Tuning a nanobody against a Flavobacterium peptidase M41 domain-containing protein

The target was a peptidase M41 domain-containing protein from Flavobacterium.

Target sequence: MEIRTDLERVLWHEVGHLCIDLIEIEDSPDFFVDDLWANYHKIAISEYKWEGGVRMLPSIKFDVLLQDDDKTSFALLGLISGCVFQTLFLKDLLKVPGIGFEDCFCVQQKCGGRGDIRSFLGITSLIRRKYGLNKDFIQFSEKELQHIYYDIITKNQEFLGALHSLISRYTAIVYAVYELSENKDEFKYSLKGNDLDSLKEEVFKLMKVTGFYDAVKELKESIKEKMTEVQKSSTSS

Starting nanobody sequence: QLQLVESGGGLVQAGGSMRLSCAASRNITFLLVGWHRQAPGKQRELVAKIVGSFTQYADSVKGRFTISRDNTKNTVYLQMNSLKVEDTAVYYCAALDLGEGEYYWGQGTQVTVSS

Predicted starting complex, target first:
Amino acid sequence: MEIRTDLERVLWHEVGHLCIDLIEIEDSPDFFVDDLWANYHKIAISEYKWEGGVRMLPSIKFDVLLQDDDKTSFALLGLISGCVFQTLFLKDLLKVPGIGFEDCFCVQQKCGGRGDIRSFLGITSLIRRKYGLNKDFIQFSEKELQHIYYDIITKNQEFLGALHSLISRYTAIVYAVYELSENKDEFKYSLKGNDLDSLKEEVFKLMKVTGFYDAVKELKESIKEKMTEVQKSSTSS
Amino acid sequence: QLQLVESGGGLVQAGGSMRLSCAASRNITFLLVGWHRQAPGKQRELVAKIVGSFTQYADSVKGRFTISRDNTKNTVYLQMNSLKVEDTAVYYCAALDLGEGEYYWGQGTQVTVSS
């Protein structure tokens, strides 16, 4: 994969997280997205790695998170969203053959979702242990949620097309800075400041005007309802 | 099609400060913008450039000049401190559109530093 194309893949992953964070922050005014970054590391002559991240401050610890079903449902959705967006880019826009959600976890050290899915499984494991559930009583898996969310996005071609254009433009900025850098072996770039403010504003507006915002909130409420069903079902054991 | 208009030049004493402005006719978010200068009898040289949050400076101005931008005003600034007589030149704003690959130039603004 070309260096610039792999950067765009990472930005698709991180914008996936950003979308969920921006929706959650509307109900949580003390929180803000502090940074979105993309870092490049050369491993060998023909081997490299782009990594990225989105930081929302303050961070929420699991013990606080599990006390609030609304926050937990946002966390679960957020944790699968990077992989879903990355898969959309690779599978639907680039037409890369054989792409699935499992490729997000680790493909040639270019995985952005390993930590995300570990956290997702950690949260669902705590819910199951709290209510005495076994794995066969799972009404809701990360793979099922990924497919549901993916289908929601692919049905909104206006959102997907406009988002592609937007991310391509931010990819051009980061890639231009990479090309100007003196150290091509190690490169770090943060969108903090004006670029991040612009990206947040444009993504949020796009989600609102396309109806994507409301579709995601409906999905988040569905996750919350299924968590409640799991809690109620624990009384049958 | 992009128009660039420089302002803020003039006469200043050595050791003084001055801020140049480059107003763009459209959004600057996806532009690589640079300040260049040309002293009498010399070739035009890059002074500073900005793209995203990344900035780069000529060695002769590092620590004295600061390039910045305000996307809401479509304007790029060059703050010049501790000015020297050697900084006397016509200063030009230039922009590269990262999508098109086209370069655009302003008309320039004179900066004169007197001892």

All structures and binding effects described here were computed rather than measured.

The first trial paired V51I with L98F in the nanobody, which worsened predicted binding. In the starting design, V51 in the CDR2 loop only grazed the target, while L98 in CDR3 rested against A172, I173 and A176 on a target helix. The variant could not be placed reliably on the target, so its contacts were unknown. The starting design remained the template, the best design so far and the basis for the next trial.

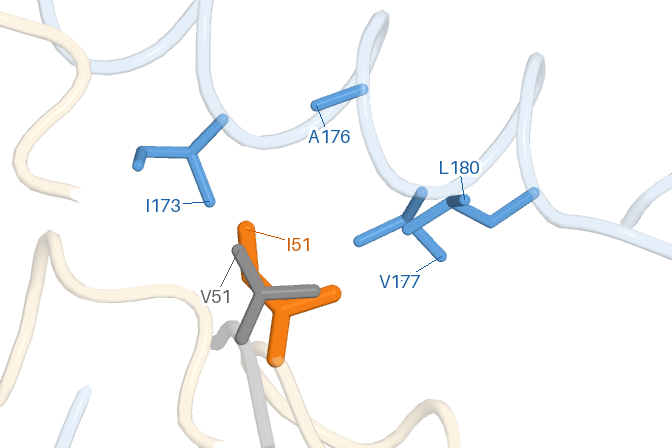
V51I near target I173, A176, V177 and L180, with the old side chain in gray, the new one in orange and target residues in blue. Here and below, any dashes link polar atoms that lie close in one sampled model; some don't hold up in repeat predictions, and the text doesn't count them.

The T29R and S53R variant was predicted to bind less strongly than the template. T29 in CDR1 had made only glancing contact, but S53 in CDR2 had formed hydrogen bonds with target Y189 and the backbone of target S190. No trustworthy arrangement emerged to show which arginine was responsible, and the pair was dropped.

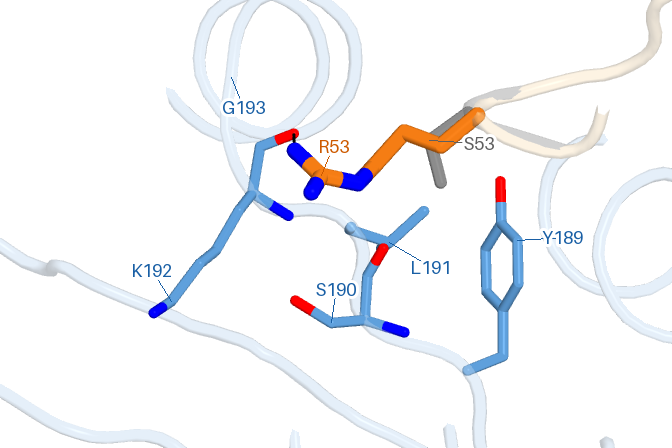
S53R beside the target stretch from Y189 to G193.

With V51I and L96R in place, the nanobody was predicted to bind about as before, so the template stayed. The longer I51 leaned on target V177, while CDR3 position 96 had no lasting target contact as either leucine or arginine. Isoleucine thus seemed tolerable at 51, casting suspicion on L98F in the first trial, although that substitution was never tested alone.

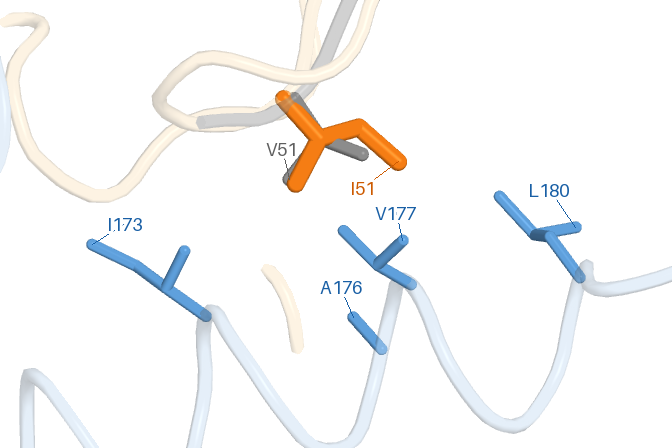
V51I with target I173, A176, V177 and L180.

In the G99L variant, the modelled hold on the target was essentially unchanged. G99 in CDR3 had no consistent partner, whereas leucine lay against target R169. The carbon stem of an arginine can support a nonpolar neighbor, but this added contact brought no clear benefit, and the template kept its glycine.

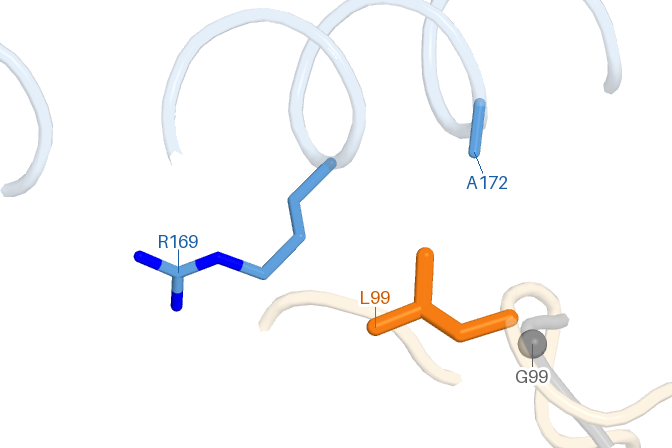
G99L next to target R169 and A172.

Next came S53D with F54V, which weakened predicted binding and was set aside. These substitutions replaced both the hydrogen-bonding serine of CDR2 and the adjacent ring that covered target V177 and L180. The variant had no dependable placement. Valine may have been too short for that hydrophobic patch, or aspartate's charge may have been unwelcome.

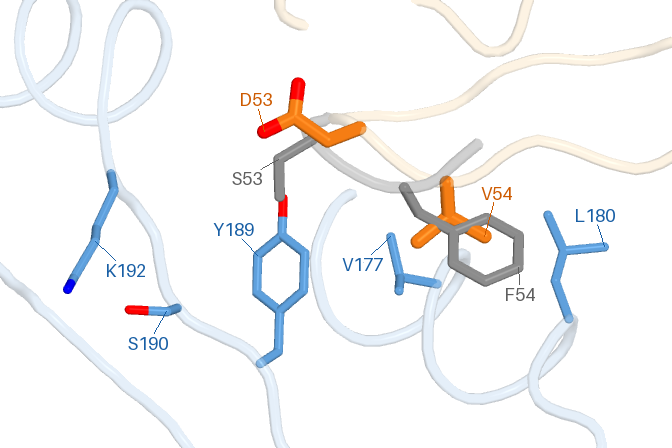
S53D and F54V among target V177, L180, Y189, S190 and K192.

The S53Y and F54M variant was also expected to bind less strongly, and it was not kept. Neither substitution added charge, and methionine preserved a greasy side chain where F54 had met target V177 and L180, yet the structure of the complex was again uncertain. A small residue at binder position 53, a flat ring at 54, or both plausibly mattered.

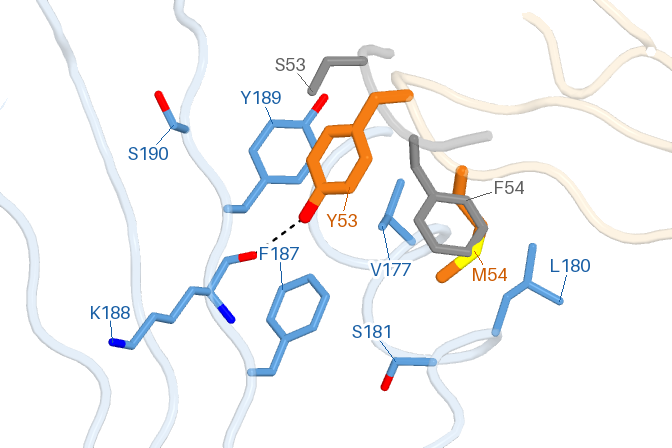
S53Y and F54M with nearby target residues, including V177, L180, Y189 and S190.

Once F30M and G52Y were introduced, the nanobody was computed to bind more loosely, leaving the template as it was. F30 in CDR1 had nestled against target R169, Y170 and I173, while G52 in CDR2 had skimmed target I173, Y189 and D195. Without a convincing model of the variant, the effect of removing one ring could not be separated from that of adding another.

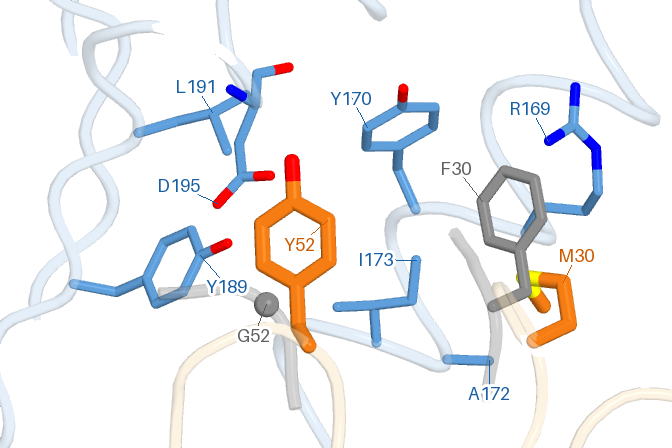
F30M and G52Y with target residues including R169, Y170, I173, L191 and D195.

In the V51M variant, the predicted grip was weaker, and valine stayed. V51 had sat at the edge of contact with target I173, A176, V177, L180 and Y189, and where methionine would settle was unclear. Since isoleucine had appeared acceptable, this position may prefer a compact, branched side chain to a long, flexible one.

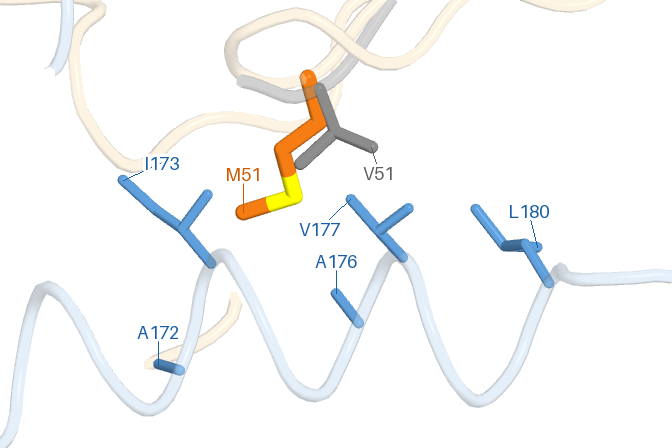
V51M laid onto the template's pose, near target A172, I173, A176, V177 and L180.

Consider Q56Y, which lowered predicted binding and was discarded. Q56 in CDR2 had only brushed target L180, and the tyrosine variant gave no reliable complex. So faint a contact did not explain the loss.

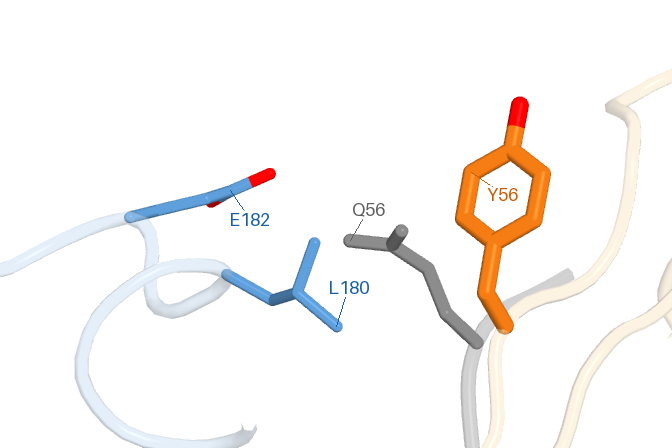
Q56Y beside target L180 and E182.

The F30D and Q56H variant was predicted to bind less well too, and the template stood. Its position on the target was unresolved. Aspartate might look like a partner for target R169, but it could hardly replace the broad nonpolar face that F30 offered to target Y170 and I173. That was only one possible cause, since binder Q56, near target L180, changed as well.

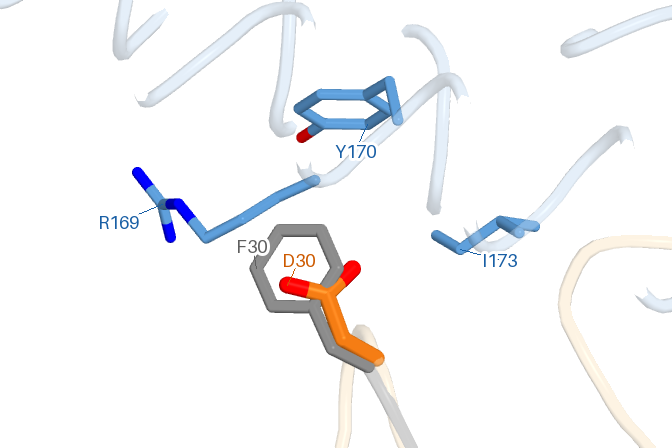
F30D laid onto the template's pose, with target R169, Y170 and I173.

With G52F in place, the nanobody was predicted to bind more tightly, and this variant became the template. Where glycine had scarcely reached the target, phenylalanine fitted against target Y170, I173, L191 and D195. Its neighbors adjusted too: binder V51 now pressed on target I173, and the backbone of binder S53 traded its hydrogen bond with target Y189 for one with target D195.

The ring probably filled a largely hydrophobic space that glycine had left open. Tyrosine at the same position had been part of a weaker prediction, perhaps because its hydroxyl was costly to bury or because F30M came with it.

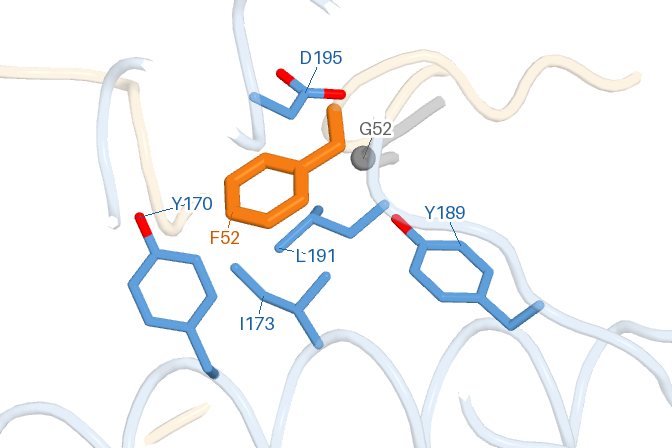
G52F among target Y170, I173, Y189, L191 and D195.

In the T29R and G99L variant, the computed hold was stronger still, and both substitutions joined the template. T29 had only grazed target I173, whereas R29 formed hydrogen bonds with target Y170 and S198 and lay along the latter. Binder L99 met target R169 and A172, where glycine had no stable contact.

Arginine's long reach and hydrogen-bonding tip offered a plausible explanation, especially as G99L alone had been neutral. That earlier test lacked F52, however, so either substitution could have contributed here. The result also suggested that S53R had been the trouble in the earlier arginine pair.

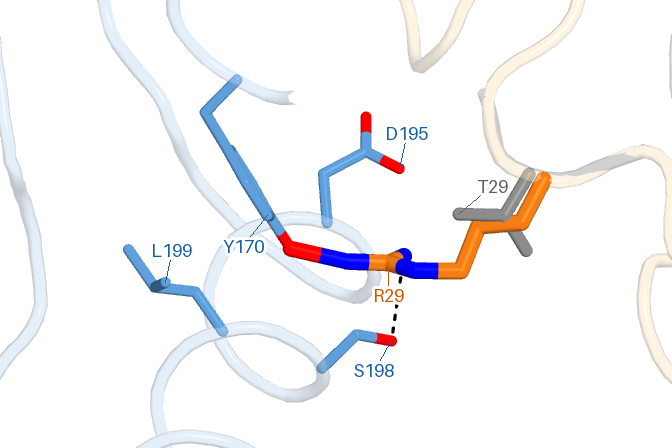
T29R near target Y170, D195, S198 and L199.

The next trial combined L31Y with V33M, which improved predicted binding and gave a new template. Neither CDR1 position made persistent contact with the target before or after, so the contacts did not account for the gain. An indirect effect on loop shape was possible.

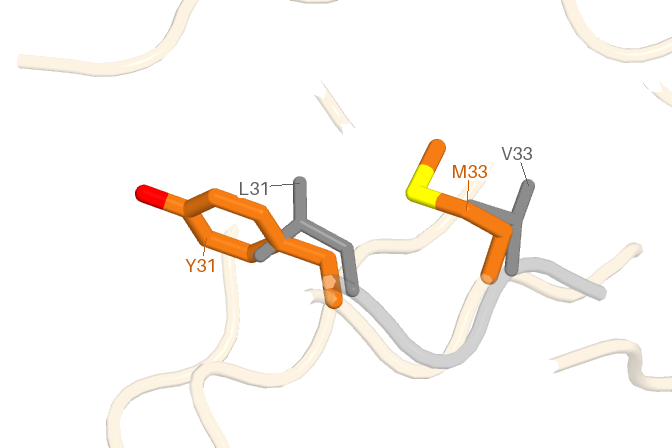
L31Y and V33M, with no target residue close enough to be drawn.

The Q56H and L99G variant was expected to bind less strongly, and it was not retained. In the template, Q56 by now formed a hydrogen bond with the backbone of target L180, and L99 lay across target S168, R169 and A172. Histidine merely brushed L180 and glycine gave up the leucine's contacts, while a new contact between binder L32 and target L180 apparently did not compensate. Either loss could have driven the decline.

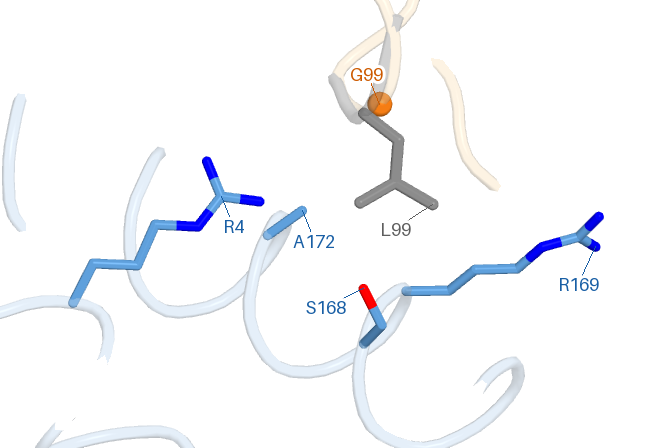
L99G with target R4, S168, R169 and A172.

The best design overall therefore carried T29R, L31Y, V33M, G52F and G99L. It was predicted to bind far better than the starting nanobody, with moderate confidence in the modelled interface.

Final nanobody sequence: QLQLVESGGGLVQAGGSMRLSCAASRNIRFYLMGWHRQAPGKQRELVAKIVFSFTQYADSVKGRFTISRDNTKNTVYLQMNSLKVEDTAVYYCAALDLLEGEYYWGQGTQVTVSS

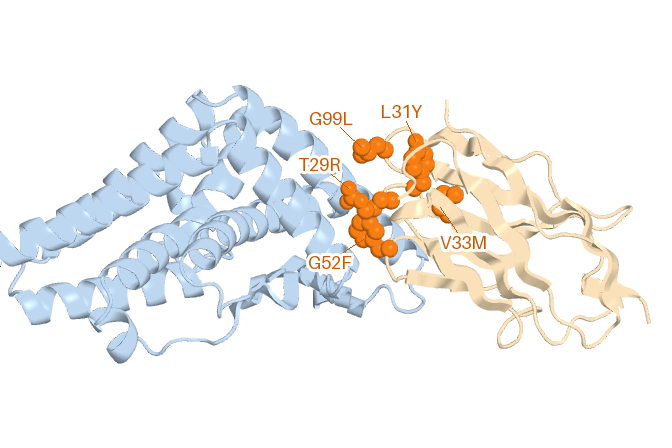
The whole final complex, with the target in pale blue, the nanobody in pale orange and the side chains that differ from the start as orange spheres.

Above all, the predictions favored hydrophobic coverage of the target's helical surface from S168 to L180. Binder F30 and F52 both engaged target Y170 and I173, and binder F54 covered target V177 and L180. Phenylalanine at 52 had the clearest support, as the only substitution that helped when made alone. Aliphatic residues completed the surface, with binder V51 on target I173 and leucines at binder positions 98 and 99 around target A172.

Polar contacts accompanied this core in the favored design. Binder R29 formed a hydrogen bond with target Y170 and, in the final model, a salt bridge with target E202, while binder D97 paired with target R169. The backbone of binder S53 bonded to target D195, and binder Q56 to the backbone of target L180, a residue that binder K49 also leaned on. Binder Y31 and M33 were favored as a pair despite lacking steady contact.

The predictions argued against methionine at binder position 51 and tyrosine at 56. Less directly, since the evidence came from paired substitutions, they discouraged replacing F30 or F54, putting a bulky or charged residue at 53, enlarging L98 to phenylalanine, or giving up Q56 and L99 together.